The starting design was a 122-residue nanobody modelled against a PqqD family protein from Methanosarcina mazei. All structures and binding effects described here were computed, and none were measured.

Target sequence: MSSNSEKEKMESYFYKIKSKRPEITALAWMADSHYNNIIIKIEGTGVKIVLDSIESSIWKLIFEGFITAEQLINFADENGFDMEKTVRILYNMEKEKIISLRSNSIWNEEV

Starting nanobody: QVQLQESGGGLVQAGGSLRLSCAASGTIVGIVISGWYRQAPGKERELVASITIDGSTNYADSVKGRFTISRDNAKNTVYLQMNSLKPEDTAVYYCAVGLTITLSGRIIYDYWGQGTQVTVSS

The predicted pose of the binder on its target:
């Protein structure tokens, strides 16, 4: 029951972000060479966010730079990462303010 | 590096009160949660109470209404006020703090104290 409500929330989020460009906004992060985990330090607090292996793979895709979130999600799906989980990972990364999702501001013709 | 020093444990009669203190020193910037755990002989360590940096508290069902966790940020100290103590509360009490979270928000306790004995006699 709660999983259906969560799926609807992630579907709505996907449609909100699909044409936006994900961008890393964290100032300091590192890879743990032993576990292939990304560790992100939150600016000004000393708090650390540790990413698991799937989350770290998505992080690296964002770092490599895709045109839109939809393109990143589709690429991840084609490479074996569950699409719904990838959307949830982007949601949580935006919520933690370690990425941002940038609109194309050149053309503002749609409302 | 964070060091934690518990104090305030001891022997007390049932129905009595104790106040545990946990003083944090070292590199303490970034603590997102502080908590008290306990371990009785022959049992697994269990959460007693926790307090987040925003002040949200959580308690084990067995201690609700009797125990209160609080924090003094100026002294970098977390307290556990234990009232209406029962023999079942007899345990070693450990202070713990977390500075690391997962992406989904789960907190990882990075540092633990050495523990303080609480003994409640009948």
């Amino acid at each position: 029951m709660s999983s259906n409500s969560e799926k609807e929330k992630m579907e709505s989020y996907f449609y909100k972000i699909k044409s936006k460009r994900p961008e890393i906004t964290a100032l300091a992060w590192m890879a743990d060479s032993h576990y292939n985990n990304i560790i992100i330090k939150i600016e000004g607090t000393g708090v650390k966010i540790v990413l698991d292996s799937i989350e770290s793979s998505i992080w690296k895709l964002i770092f490599e730079g895709f045109i839109t979130a939809e393109q990143l999600i589709n690429f991840a799906d084609e490479n074996g990462f569950d699409m719904e989980k990838t959307v949830r990972i982007l949601y949580n990364m935006e919520k933690e303010k370690i990425i941002s999702l940038r609109s194309n501001s050149i053309w503002n013709e749609e409302v | 590096q964070v060091q934690l020093q518990e104090s305030g444990g001891g022997l007390v009669q049932a129905g009595g009160s104790l106040r545990l203190s946990c003083a944090a020193s070292g590199t303490i910037v970034g603590i997102v949660i502080s908590g008290w755990y306990r371990q009785a002989p022959g049992k697994e360590r269990e959460l007693v109470a926790s307090i987040t940096i925003d002040g949200s508290t959580n308690y084990a069902d067995s201690v609700k209404g009797r125990f209160t966790i609080s924090r003094d940020n100026a002294k970098n100290t977390v307290y556990l006020q234990m009232n209406s103590l029962k023999p079942e509360d007899t345990a070693v009490y450990y202070c713990a703090v977390g500075l690391t979270i997962t992406l989904s928000g789960r907190i990882i306790y990075d540092y633990w104290g050495q523990g303080t004995q609480v003994t409640v006699s009948s």

Residues are numbered sequentially along each chain, without an antibody numbering scheme. The nanobody's CDR3 lay along a target strand, with L99 making backbone hydrogen bonds to the target's K48, and I101 to K48 and V50. The binder's L103 reached the target's L51 and the helical residues E55, I89, N92 and M93. In CDR1, G30 hydrogen-bonded to the backbone of target T45, and V32 rested against target V47.

## Variant 1: position 103

The L to V variant at position 103 showed about the same predicted binding as the start, so L103 stayed. The shorter valine lost the target's I89 but kept L51, E55, N92 and M93, and its backbone hydrogen-bonded to N92. New contacts from binder I101 to target V47, and binder S104 to target E55, may have offset the loss.

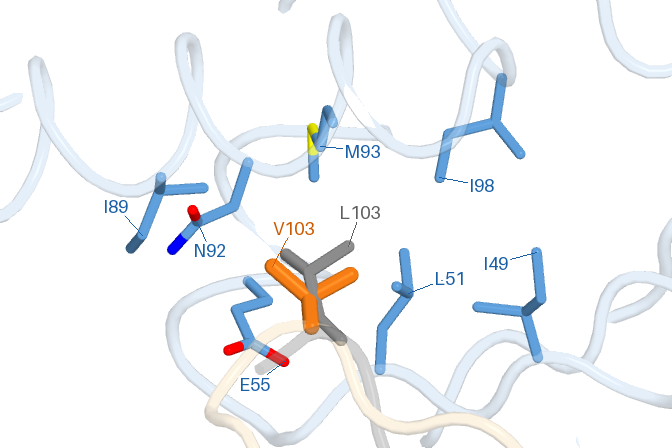
L to V at position 103 near L51, I89 and M93, with the old side chain gray, the new one orange and target residues blue. Throughout, dashed lines are the polar contacts of just the one model drawn; some don't hold up in repeat predictions, and the text doesn't count them.

## Variant 2: position 100

With the starting design as the baseline, T to Y at position 100 lowered predicted affinity. Threonine had sat against the target's K48 and V50, whereas the tyrosine variant could not be placed reliably. The ring may have been too bulky to lie against this strand.

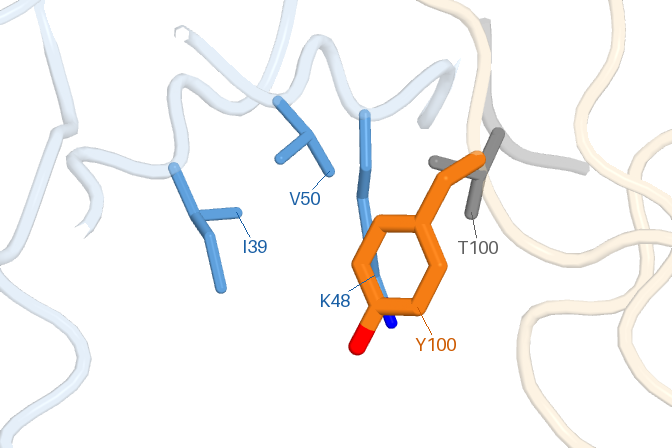
T to Y at position 100, with target I39, K48 and V50.

## Variant 3: position 29

V to I at position 29 was expected to leave binding essentially unchanged, and was not kept. Valine had only grazed the target's T45 and G46. Isoleucine made firmer contact with T45, but that extra hydrophobic surface apparently added little.

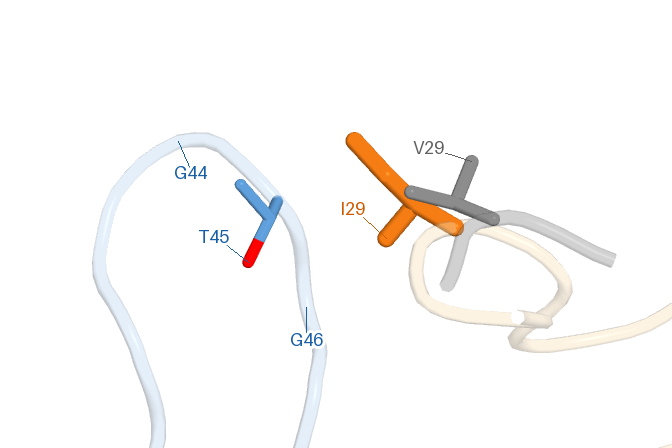
V to I at position 29, beside target G44, T45 and G46.

## Variant 4: positions 99, 101 and 103

This variant combined L to F at position 99, I to V at position 101 and L to I at position 103, and showed reduced predicted binding. The original residues had paired with the target strand and reached its helices, but the new set had no dependable pose. Although all remained hydrophobic, their shapes changed together, so no single mutation can be blamed.

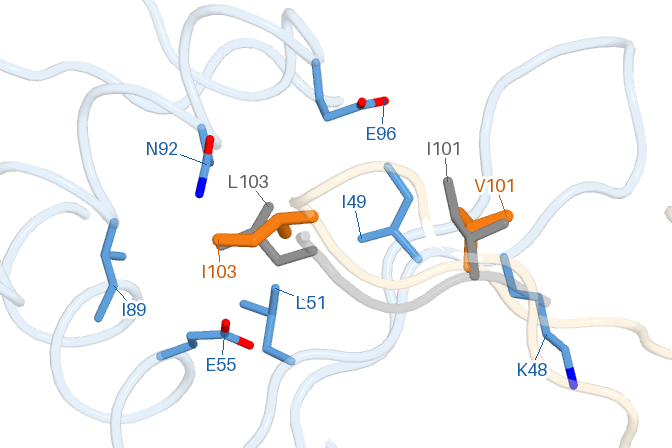
I to V at position 101 and L to I at position 103, near target K48, I49, L51 and I89.

## Variant 5: position 101

Against the best design so far, still the original, I to L at position 101 kept predicted affinity near baseline and was not adopted. The backbone hydrogen bonds to the target's K48 and V50 survived, while the side chain traded I49 for V47. One hydrophobic contact seemed about as useful as the other.

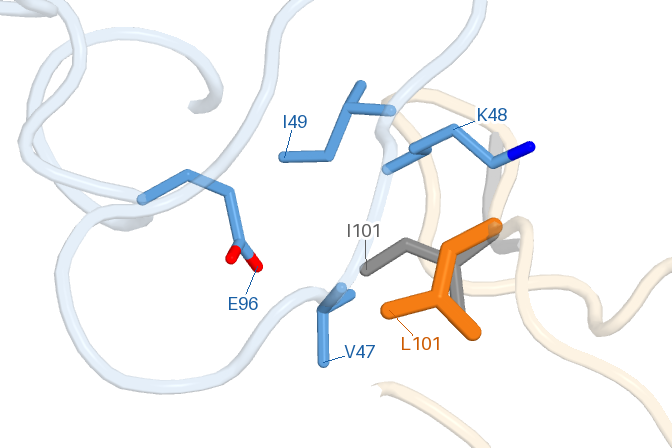
I to L at position 101, with target V47, K48, I49 and E96.

## Variant 6: position 103

L to G at position 103 was expected to weaken binding greatly. Glycine removed the side chain that had touched the target's L51, E55, I89, N92 and M93, and no convincing pose emerged. It probably left that pocket empty and made the loop more flexible.

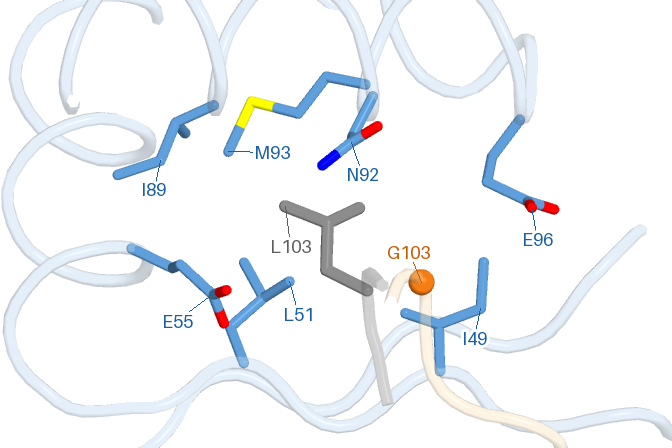
L to G at position 103, overlaid on the earlier design's pose near target L51, I89 and M93.

## Variant 7: position 102

The T to D variant at position 102 showed sharply reduced predicted binding. Threonine had only brushed the target's I49 and V50, yet with aspartate the binding mode became uncertain. Such light contacts hardly explain the drop. Perhaps a charge beside hydrophobic residues was costly, or threonine's branched side chain had favored an extended backbone.

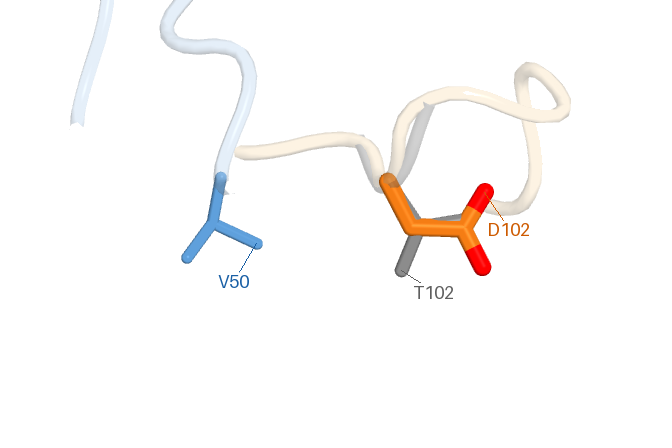
T to D at position 102, beside target V50.

## Variant 8: positions 32, 102 and 103

Relative to the start, V to M at position 32, T to L at position 102 and L to V at position 103 together lowered predicted affinity by a wide margin. The original contacts, including binder V32 against target V47, gave way to an unresolved pose. Valine at 103 had been tolerated alone, which pointed toward the other mutations or the combination.

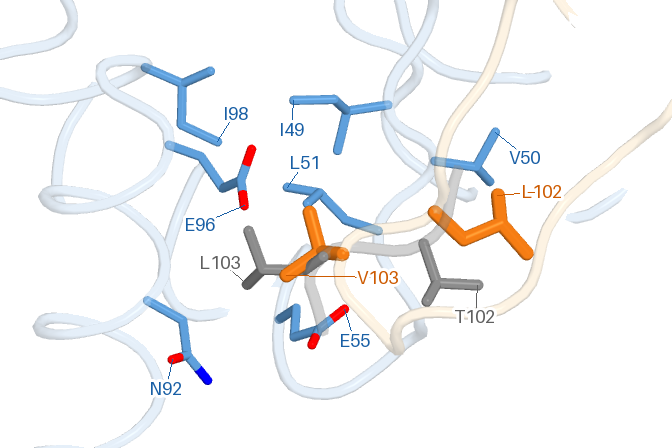
T to L at position 102 and L to V at position 103, near target I49, V50 and L51.

## Variant 9: position 29

V to T at position 29 was expected to strengthen binding, and this became the best design so far. Threonine is similar in size to valine but carries a hydroxyl group. It skimmed the target's T45 and G46 just as valine had, so the contacts did not explain the gain. A polar group may simply have suited this edge of the interface.

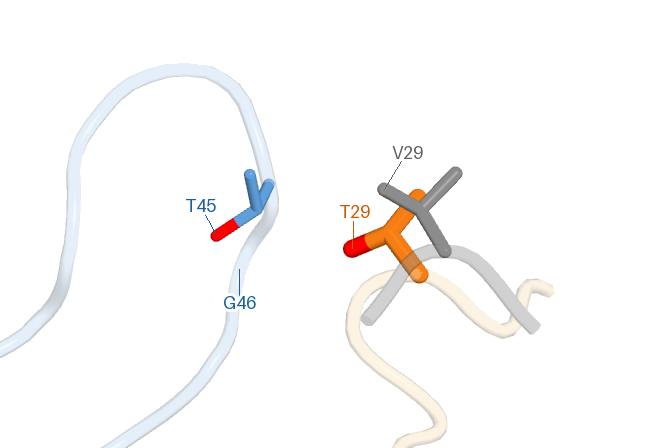
V to T at position 29, beside target T45 and G46.

## Variant 10: positions 32, 53 and 99

The variant adding V to L at position 32, I to S at position 53 and L to H at position 99 showed improved predicted binding, and all three joined T29 in the best design so far. L32 still leaned on the target's V47, and position 53, in CDR2, had no consistent target contact before or after. H99 kept the backbone bond to K48 and added a side-chain hydrogen bond to the backbone of G46, which leucine cannot make. That may have helped, but no variant separated these mutations.

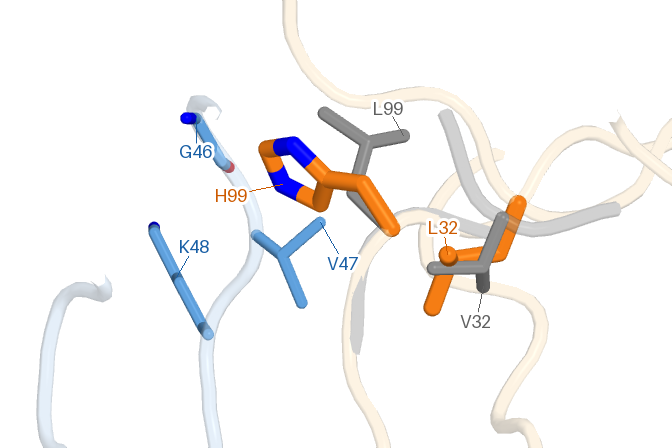
V to L at position 32 and L to H at position 99, with target G46, V47 and K48.

## Variant 11: positions 29, 30 and 103

With the best design so far as the baseline, T to Q at position 29, G to T at position 30 and L to H at position 103 lowered predicted affinity steeply. No trustworthy pose remained. The mutations altered both the glycine bonded to target T45 and the leucine in the largely hydrophobic pocket, and either change could have mattered.

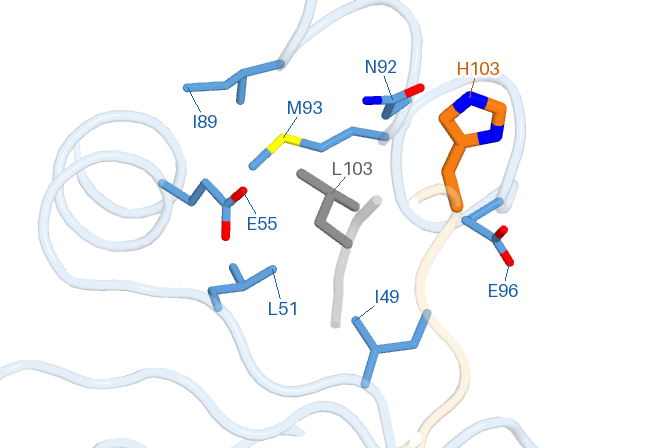
L to H at position 103, overlaid on the earlier design's pose near target L51, E55 and M93.

## Variant 12: position 29

T to H at position 29 was expected to leave binding about where it was, so T29 stayed. Histidine, like threonine, made only glancing contact with the target's T45 and G46. This fit the idea that polarity mattered more than size here.

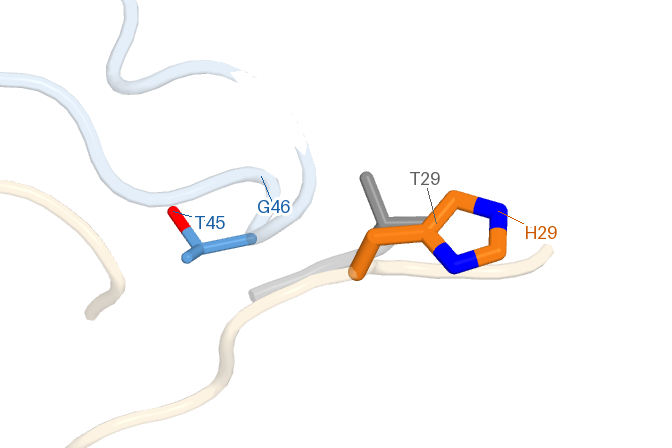
T to H at position 29, beside target T45 and G46.

## Variant 13: positions 100, 101 and 108

The variant with T to F at position 100, I to L at position 101 and I to V at position 108 showed much weaker predicted binding and no settled pose. Binder I108 had scarcely reached target V50, and leucine at 101 had been tolerated in an earlier design. Given the tyrosine result, the ring at 100 was the likeliest culprit, though it was not tested alone.

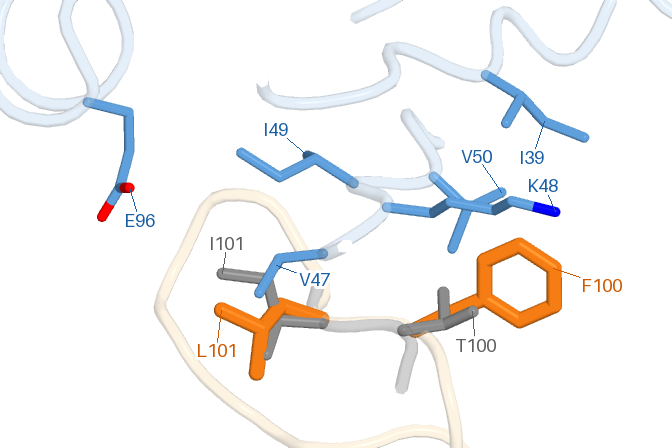
T to F at position 100 and I to L at position 101, near target K48, I49 and V50.

## Variant 14: position 101

Compared with the best design so far, I to K at position 101 raised predicted affinity, and the mutation was carried forward. Lysine preserved the backbone bonds to the target's K48 and V50 and the contact with I49, while adding a salt bridge to E96. Its long carbon chain apparently stood in for isoleucine, and its charged tip offered something neither isoleucine nor leucine could.

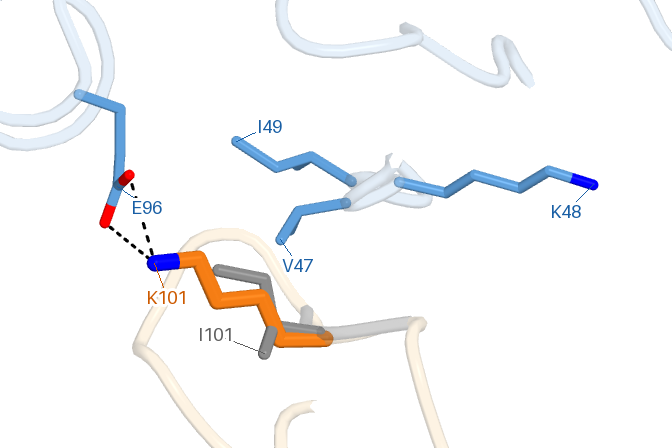
I to K at position 101, with target V47, K48, I49 and E96.

## Variant 15: position 104

S to V at position 104 was expected to make little difference to binding, and serine was retained. Both residues only grazed the target's N92, so valine's hydrophobic side chain probably had little to settle against.

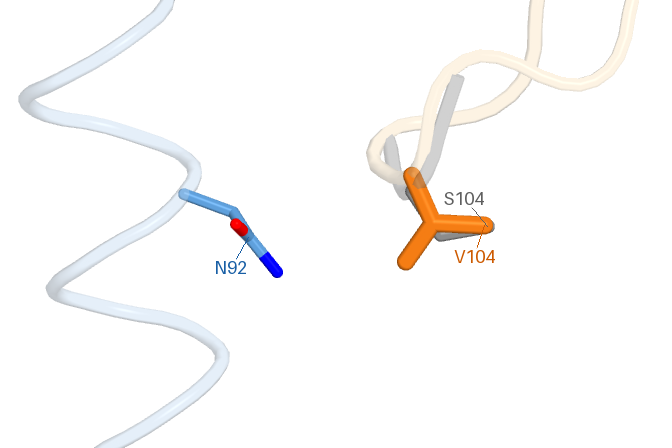
S to V at position 104, beside target N92.

## Variant 16: positions 99, 100 and 103

The variant with H to Y at position 99, T to P at position 100 and L to M at position 103 showed greatly reduced predicted binding. The old residues had engaged the target's K48, V50 and the pocket by L51, but the new pose was uncertain. Proline restricts the backbone and could have disrupted strand pairing, although the other mutations may have contributed.

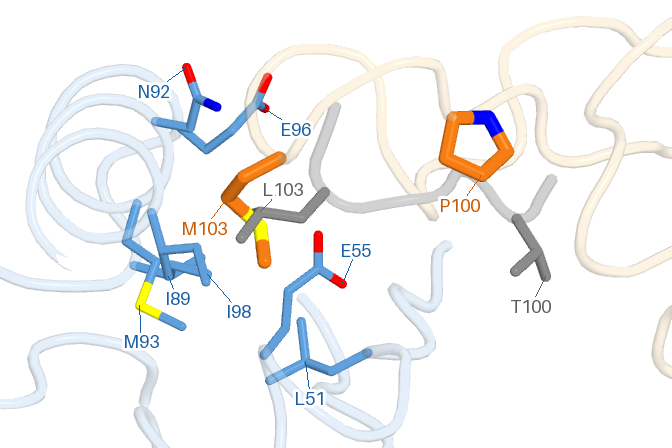
T to P at position 100 and L to M at position 103, near target L51, I89 and M93.

## Variant 17: position 103

With the K101 design as the baseline, L to T at position 103 lowered predicted affinity and was not kept. Threonine hydrogen-bonded to the target's E55 but gave up leucine's close fit against L51, E55, I89, N92 and M93. Since similarly sized valine had been tolerated earlier, the cost probably came from polarity more than length.

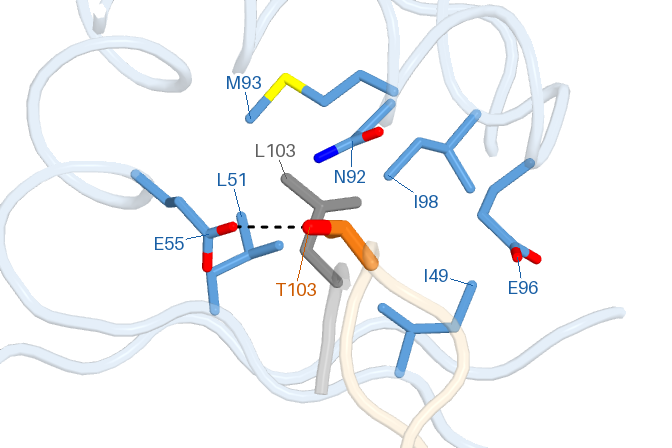
L to T at position 103, with target L51, E55, N92 and M93.

## The resulting design

The best design overall was variant 14, carrying T29, L32, S53, H99 and K101. It had a confidently modelled interface and was predicted to bind far better than the start.

Final nanobody: QVQLQESGGGLVQAGGSLRLSCAASGTITGILISGWYRQAPGKERELVASITSDGSTNYADSVKGRFTISRDNAKNTVYLQMNSLKPEDTAVYYCAVGHTKTLSGRIIYDYWGQGTQVTVSS

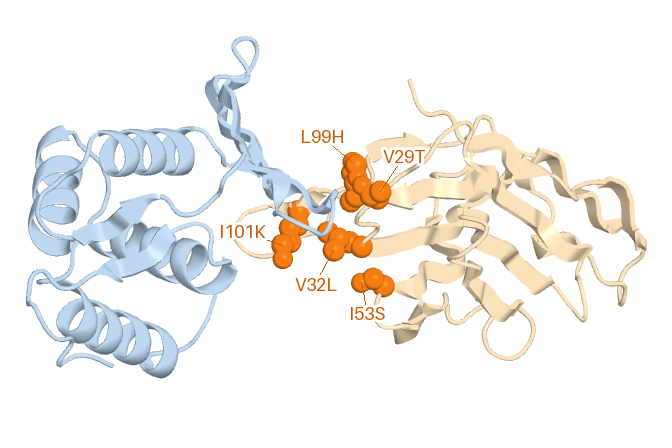
The final complex, with the target pale blue, the binder pale orange and side chains that differ from the start as orange spheres.

## What this target wants

The predictions favored a CDR3 whose backbone paired with the target's K48 and V50 through binder positions 99 and 101. Lysine did best at 101, lying against target I49 and reaching E96. Position 103 needed an aliphatic side chain, leucine or valine, for the pocket around target L51 and M93. Threonine was favored at 100 and 102. Histidine at 99 rested against target K48 in the final model, where its G46 bond was no longer seen, and its own contribution remained uncertain.

In CDR1, the favored arrangement kept G30 bonded to target T45, a hydrophobic residue at 32 against target V47, and a polar residue at the peripheral position 29.

The predictions argued against tyrosine at 100, aspartate at 102, and glycine or threonine at 103. Phenylalanine and proline at 100 were also suspect, though they appeared only alongside other mutations.